# Mutations in an antibody Fv against a helix-turn-helix domain protein

The target is a helix-turn-helix domain protein, with the sequence: MGGNAYTDGLNYDLIKKAVHGEKDALEEILRVYEPFHNALVTREVIGPDGKIHKEIDEDKKIQVQMHLLEVIQTKWRELI

The starting Fv, numbered sequentially along each chain, is: VH: EVQLLESGGDLIQPGGSLRLSCAASGVTLSSYPISWVRQAPGKGLEWVSIIYFGGRTRYADSVKGRFTISRDNSKNTLYLQMHSLRAEDTAVYYCARLTLLFTFDVWGKGTTVTVSS VL: DIVMTQSPSFLSASVGDRVTITCRASQGIGYDLAWYQQKPGKAPKLLIQAIAVLHSGVPSRFSGSGSGTEFTLTISSLQPEDFATYYCQQGEGLPYTFGQGTKVEIK

The predicted pose of the binder on its target:
């Protein structure tokens, strides 16, 4: 169940506010995209028990989120 | 499940007109930028056009003035109206969803346009 | 326009080989670099976005790296299903542009 969960909460007014840096709008976009980001930055690691576990790479998650915020406020502004 | 399905490709003479459609299911088209991307036989991928959230459109220089992208939200369908077709427009045309990371994560199967006299 | 140049244009490899494909941008593109796989008669499939982040369902043998203007796709141990054409793509600015493609063939 991926597609609808990632983006169905977005609309033009929300994106327009986010492009102009409104923090509530940016936080809402991050919330809507969080399951997508979690899926993107999930990695397999070998635990001390020798078994493969899935974990979220929290540092990469922050990097992807910060990159999206920057892109929304710069590149999306030019193309709205 | 998100699906995009193109239709309307045909064999047409130079100077002709054609309208391509891209029907979407599992996603609301107005929630994403949607592009047309084409691939000439044996060649690479070429971005053609995009429609953004608010309806703003952009075009590759090679098609400006000849192609028009549009969206009918009531039918959840994207269109590419093509005029003044040239041999160079011969390609498979894909519709593709652009993410906020500026990548194309969902592609249709493509529809083939052949422009030949 | 930002020109994306892939190297090599084609390569011949055996199952199990480590394969490396390079993509060079004509100017800096930040993190807006993606990789796609395309098999004959099919649409491209997204493999990697944001330089190194694997798309859902992509095997861990695929990895991406790079920064600035130079980027690399690596397949650590080539499998039979990996014989395909690979494209890089920049999303920094319009027009969005793709590399010319790298065809990976069986040796």
């Amino acid at each position: 169940m991926g597609g609808n969960a990632y983006t169905d909460g977005l609309n033009y007014d929300l994106i327009k506010k986010a492009v102009h840096g409104e923090k509530d709008a940016l936080e809402e976009i991050l919330r809507v995209y969080e399951p997508f980001h979690n899926a993107l930055v999930t990695r397999e690691v070998i635990g001390p028990d020798g078994k493969i576990h899935k974990e979220i790479d929290e540092d990469k998650k922050i990097q992807v989120q910060m990159h999206l915020l920057e892109v929304i406020q710069t590149k999306w502004r030019e193309l709205i | 499940e998100v699906q995009l399905l193109e239709s309307g490709g045909d064999l047409i003479q130079p100077g002709g007109s054609l309208r391509l459609s891209c029907a979407a299911s599992g996603v609301t088209l107005s929630s994403y930028p949607i592009s047309w991307v084409r691939q000439a036989p044996g060649k690479g991928l070429e971005w053609v056009s995009i429609i953004y959230f608010g309806g703003r459109t952009r075009y590759a220089d090679s098609v400006k003035g000849r192609f028009t992208i549009s969206r009918d939200n009531s039918k959840n369908t994207l269109y590419l109206q093509m005029h003044s077709l040239r041999a160079e427009d011969t390609a498979v045309y894909y519709c593709a969803r652009l993410t906020l990371l500026f990548t194309f994560d969902v592609w249709g199967k493509g529809t083939t346009v052949t422009v030949s006299s | 326009d930002i020109v994306m140049t892939q190297s090599p244009s084609f390569l011949s490899a055996s199952v199990g080989d480590r394969v490396t494909i390079t993509c060079r941008a004509s100017q800096g593109i930040g993190y807006d670099l993606a990789w796609y796989q395309q098999k004959p008669g099919k649409a491209p499939k997204l493999l990697i976005q944001a330089i190194a982040v694997l798309h859902s369902g992509v095997p861990s043998r695929f990895s991406g790296s790079g920064s600035g203007t130079e980027f690399t796709l690596t397949i650590s141990s080539l499998q039979p299903e990996d014989f395909a054409t690979y494209y890089c793509q920049q999303g920094e600015g319009l027009p969005y542009t793709f590399g010319q493609g790298t065809k990976v063939e069986i040796k």

All structures and changes in binding described here come from computation rather than measurement.

## Light Y31->A

Light Y31->A, in CDR-L1, is predicted to bind more weakly than its parent, the best design so far, and is discarded. The tyrosine rests against target H67, and alanine is probably too small to replace it. The candidate cannot be placed reliably on the target, so this explanation is tentative.

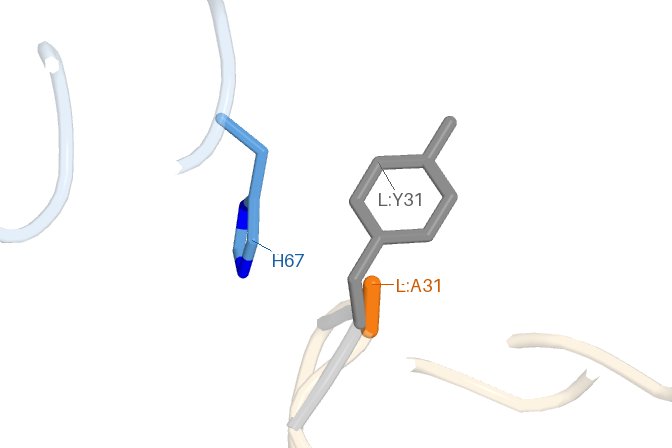
Light Y31->A beside target H67, overlaid on the parent's pose, with the old side chain gray, the new one orange and target residues blue. Each close-up shows one of several predicted models, with close polar atoms joined by dashes; only those that persist from model to model count as bonds in the text.

## Light Y31->F

With light Y31->F, predicted binding is essentially unchanged, and the parent stays. Phenylalanine keeps the contact with target H67 and also meets V64. Together with the alanine result, this suggests that the ring matters and the hydroxyl is dispensable.

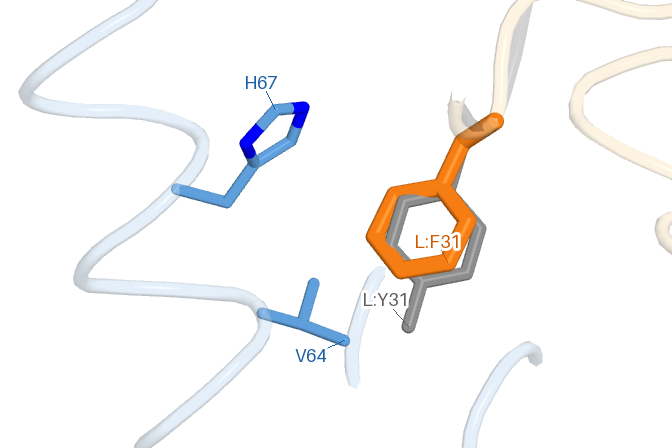
Light Y31->F with target V64 and H67.

## Light G91->A

Light G91->A, in CDR-L3, makes no appreciable difference to predicted binding and is not kept. Both residues hydrogen-bond to target K75 through their backbone, an interaction that needs no side chain. Heavy R56 gains a contact with target E78, without evident benefit.

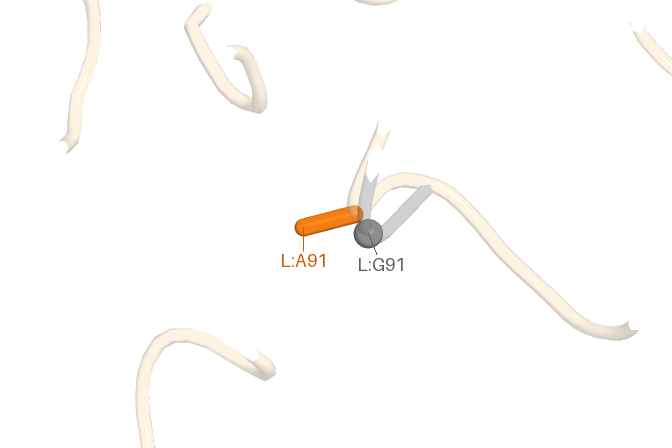
Light G91->A, with no target residue near enough to be drawn.

## Heavy G54->Y

The candidate carrying heavy G54->Y, in CDR-H2, is predicted to bind about as well as the parent, which it does not replace. Glycine only grazes target Y12, whereas tyrosine lies against it and forms a hydrogen bond. The pose shifts, bringing heavy L101 onto target Y33 but taking light V53 off target L40, so gains and losses may cancel.

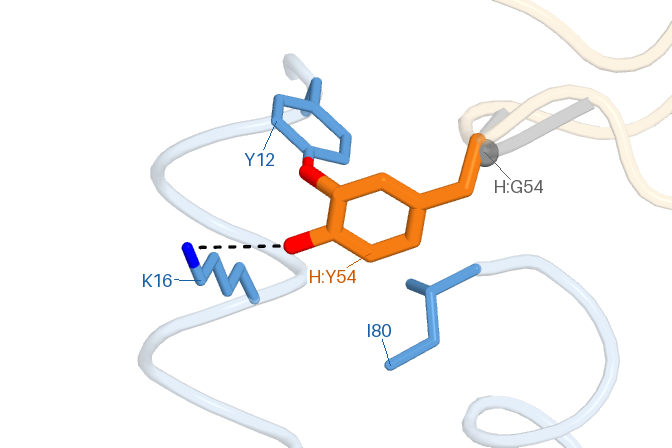
Heavy G54->Y with target Y12, K16 and I80.

## Heavy F102->Q

Heavy F102->Q, in CDR-H3, is predicted to bind more weakly and is dropped. The phenylalanine sits against target K75 and W76, where a ring suits both the lysine's hydrocarbon stem and the indole. Polar glutamine is probably a poor substitute, although its pose is too uncertain to show what it does.

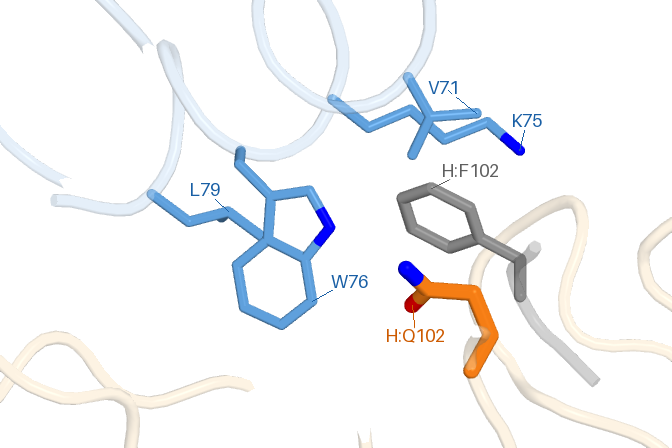
Heavy F102->Q with target V71, K75, W76 and L79.

## Heavy L101->N

Heavy L101->N, also in CDR-H3, is predicted to bind far more tightly and becomes the parent. Asparagine keeps the leucine's contact with target F36, but the Fv settles differently. Light Q49 now meets target F36, and light V53 reaches target Y6 and A39, while heavy Y32 leaves target T7. The gain may come from this repositioning, which draws the light chain further into the interface.

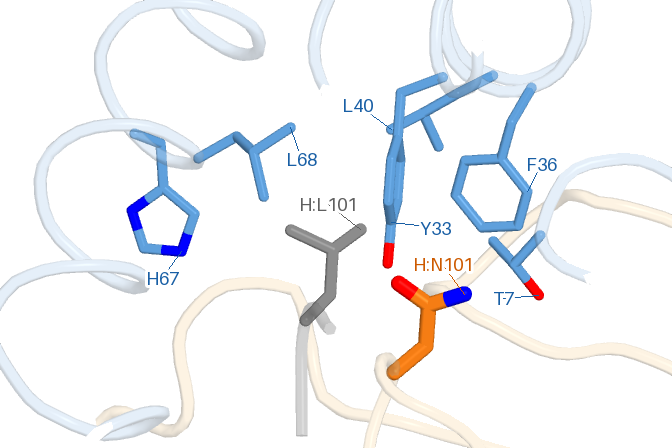
Heavy L101->N with target T7, Y33, F36, L40, H67 and L68.

## Heavy F102->N

The candidate with heavy F102->N is predicted to bind far more weakly, so phenylalanine stays. As with glutamine, no dependable pose emerges. A small amide is unlikely to cover the surface of target K75 and W76 that the ring occupies.

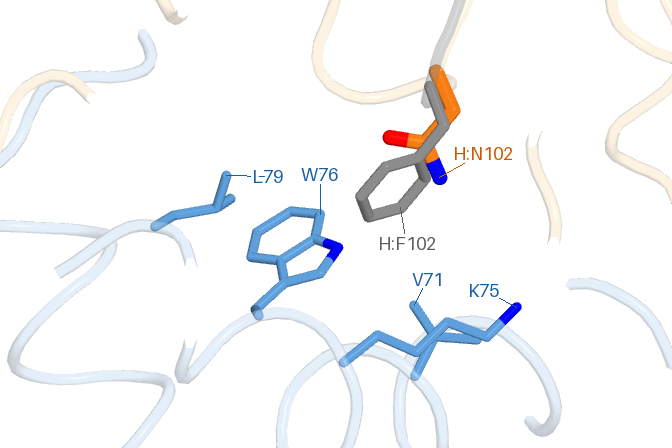
Heavy F102->N with target V71, K75, W76 and L79.

## Light H55->Y

Predicted binding holds level with light H55->Y, in CDR-L2, and the mutation is set aside. Tyrosine turns the histidine's marginal contact with target N4 into a fuller one, but light V53 loses target Y6. One loop contact appears to be traded for another.

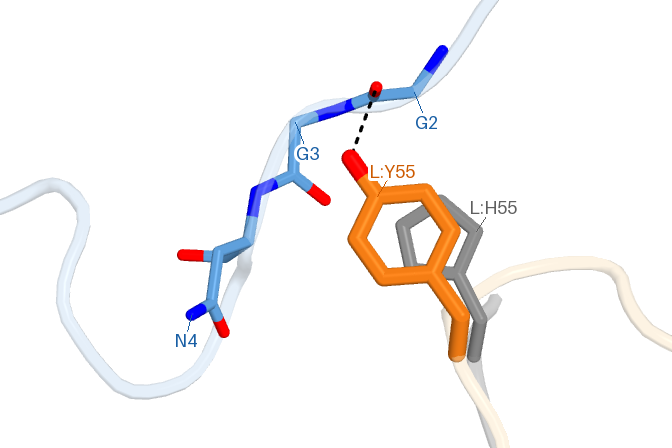
Light H55->Y with target G2, G3 and N4.

## Light S56->L

Light S56->L, next along CDR-L2, also leaves predicted binding much as it is, and the parent stands. Serine has no persistent contact with the target, and leucine merely brushes target A5. The position seems too peripheral for a hydrophobic side chain to bury much surface.

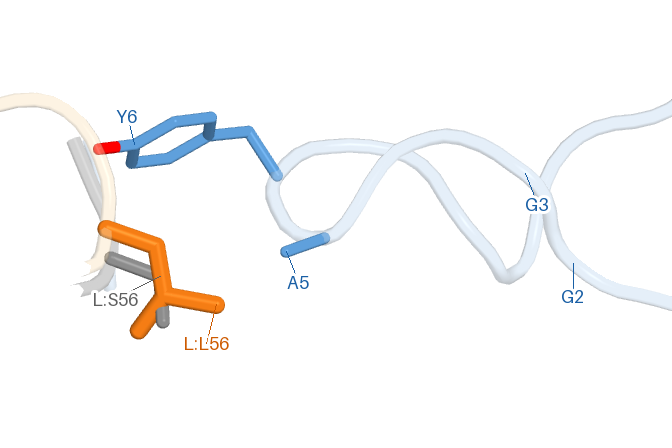
Light S56->L with target G2, G3, A5 and Y6.

## Heavy F53->Y

Heavy F53->Y, in CDR-H2, is predicted to bind more tightly and is carried forward alongside heavy N101. Both rings lie against target Y12, I15 and L79, and both residues make a backbone-to-backbone hydrogen bond with L79. The contacts therefore do not explain the improvement, and no partner for the added hydroxyl is identified.

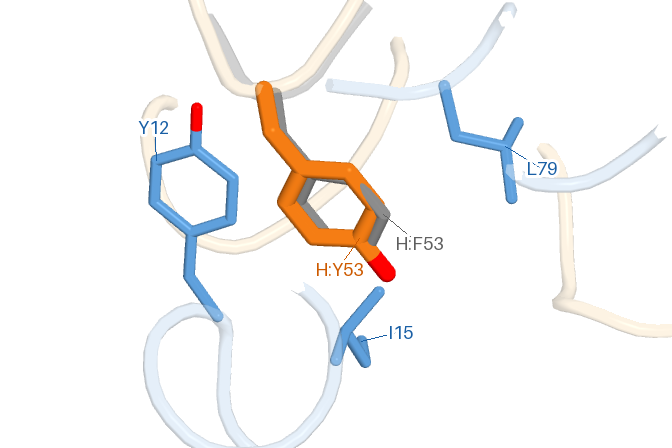
Heavy F53->Y with target Y12, I15 and L79.

## Light A52->K

With light A52->K, in CDR-L2, the Fv is predicted to bind more tightly, and this candidate becomes the parent. Alanine scarcely reaches target L40, whereas lysine lies along it and hydrogen-bonds to the backbone of target T42. A long nonpolar stem ending in a donor seems well suited to this site. New hydrogen bonds from heavy Y52 to target E78 and from the heavy L100 backbone to target W76 may also contribute.

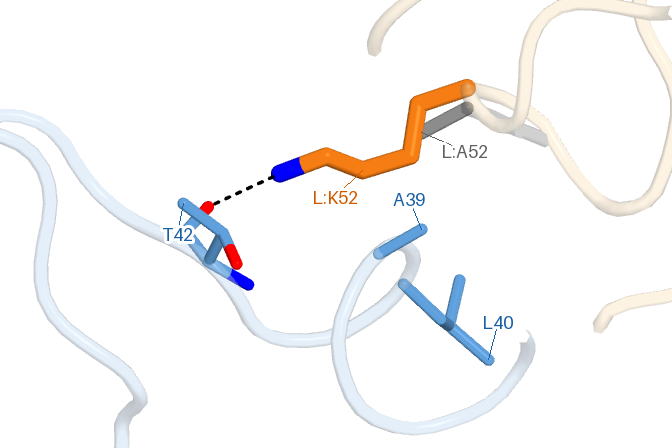
Light A52->K with target A39, L40 and T42.

## Heavy N101->R

Heavy N101->R is predicted to bind far more weakly and is rejected. In the current parent, asparagine contacts target Y33 and F36 and hydrogen-bonds to Y33. Arginine touches both rings but loses that bond. The hydrogen bonds of heavy Y52, G54 and L100, to target E78, Y12 and W76 respectively, also disappear, suggesting that the long, charged side chain unsettles the heavy-chain loops.

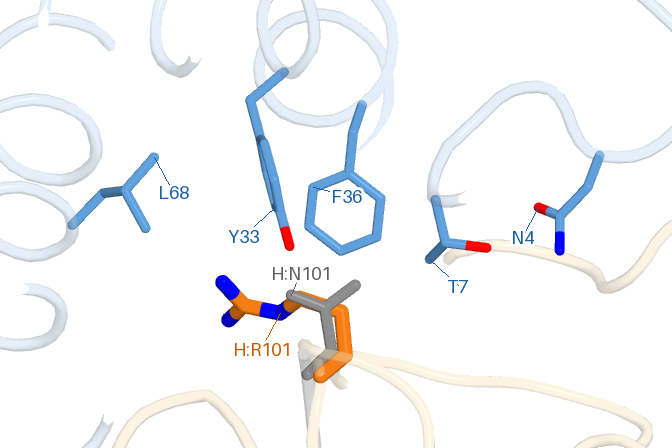
Heavy N101->R with target N4, T7, Y33, F36 and L68.

## Heavy N101->D

The heavy N101->D candidate is predicted to bind more weakly, and asparagine remains. Aspartate preserves the contacts with target Y33 and F36, including the hydrogen bond to Y33, although heavy Y52 loses its bond to target E78. Since the two side chains are nearly identical in shape, the likely cost is partly burying a negative charge beside aromatic rings.

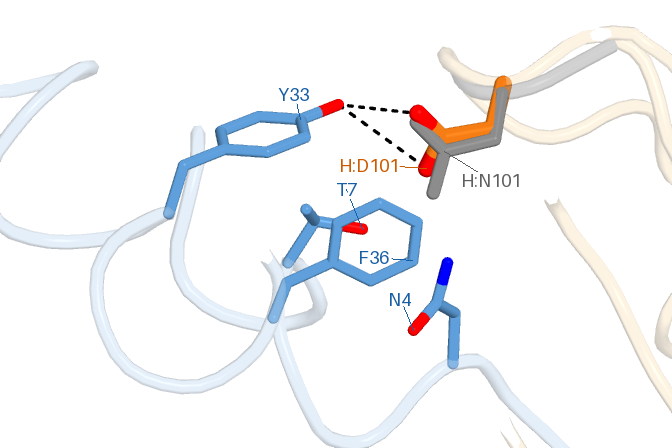
Heavy N101->D with target N4, T7, Y33 and F36.

## Heavy L98->M

Heavy L98->M, in CDR-H3, is predicted to bind more weakly and is not adopted. Either residue only skims target L79, and the losses lie elsewhere: heavy F102 parts from target L79, and heavy Y52 and L100 lose their hydrogen bonds to target E78 and W76. The branched leucine may support the loop's shape better than flexible methionine does.

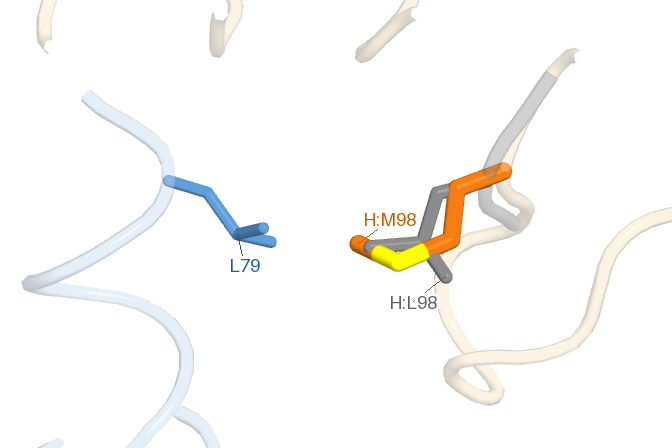
Heavy L98->M with target L79.

## Heavy F102->D

With heavy F102->D, the Fv is predicted to bind far more weakly, and the parent is retained. Aspartate forms a salt bridge with target K75 but gives up the ring's close fit against K75, W76 and L79. Heavy Y52, G54 and L100 also lose hydrogen bonds to the target. Pairing with the lysine's charge apparently cannot make up for the lost nonpolar surface.

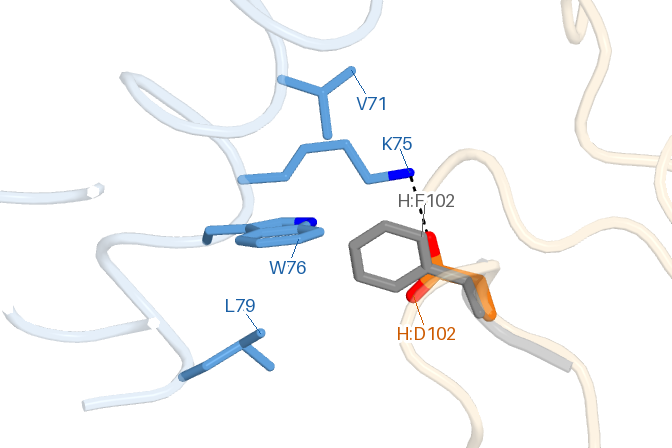
Heavy F102->D with target V71, K75, W76 and L79.

## Light G91->R

Light G91->R is predicted to bind far more weakly and is discarded. The backbone hydrogen bond to target K75 survives, but light Y31 leaves target H67, and heavy G54 and L100 lose their backbone bonds to target Y12 and W76. Since alanine is tolerated in the starting design, arginine's bulk, or its positive charge near target K75, is the probable cause.

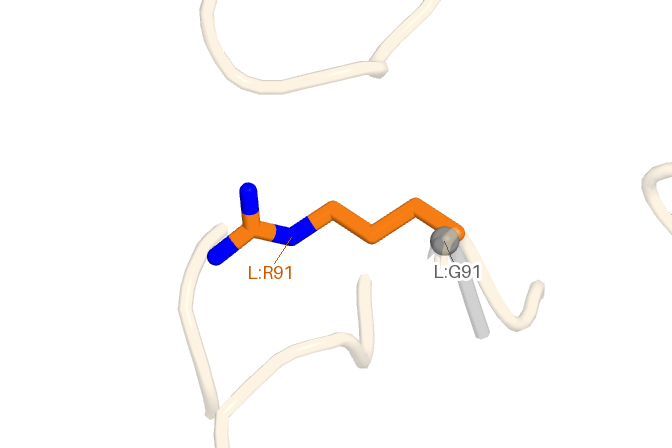
Light G91->R, with no target residue within drawing range.

## The resulting design

The best design combines heavy L101->N, heavy F53->Y and light A52->K. It is predicted to bind far more tightly than the starting Fv, and its interface is modelled with confidence.

Its sequence is: VH: EVQLLESGGDLIQPGGSLRLSCAASGVTLSSYPISWVRQAPGKGLEWVSIIYYGGRTRYADSVKGRFTISRDNSKNTLYLQMHSLRAEDTAVYYCARLTLNFTFDVWGKGTTVTVSS VL: DIVMTQSPSFLSASVGDRVTITCRASQGIGYDLAWYQQKPGKAPKLLIQAIKVLHSGVPSRFSGSGSGTEFTLTISSLQPEDFATYYCQQGEGLPYTFGQGTKVEIK

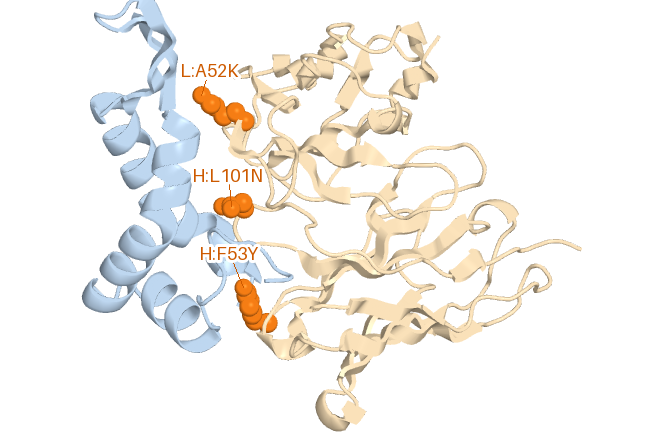
The final complex, with the target pale blue, the Fv pale orange and the side chains that differ from the start shown as orange spheres.

## What the target wants from a binder

The predictions favor an interface built on aromatic and nonpolar contacts. Heavy 102 calls for a ring against target K75, W76 and L79, and light 31 for tyrosine or phenylalanine against target V64 and H67. Tyrosine is preferred at heavy 53, over target Y12, I15, L79 and I80. Heavy L100 and light V53 cover further target surface, around W76 and F36 respectively, although neither is varied here.

Polar groups are favored at particular sites: a compact, neutral amide at heavy 101 beside target Y33 and F36, and lysine at light 52, reaching past target L40 to the T42 backbone. In the final model, light D32 and E92 pair with the charge of target K75, and heavy R56 and R58 with that of target E78, though no candidate tests these salt bridges.

The predictions argue against polar replacements for heavy F102, a charge at heavy 101, methionine in place of heavy L98, alanine at light 31 and arginine at light 91, which is best kept small. Larger side chains at heavy 54, light 55 and light 56 add contact with the target but bring no predicted gain in binding.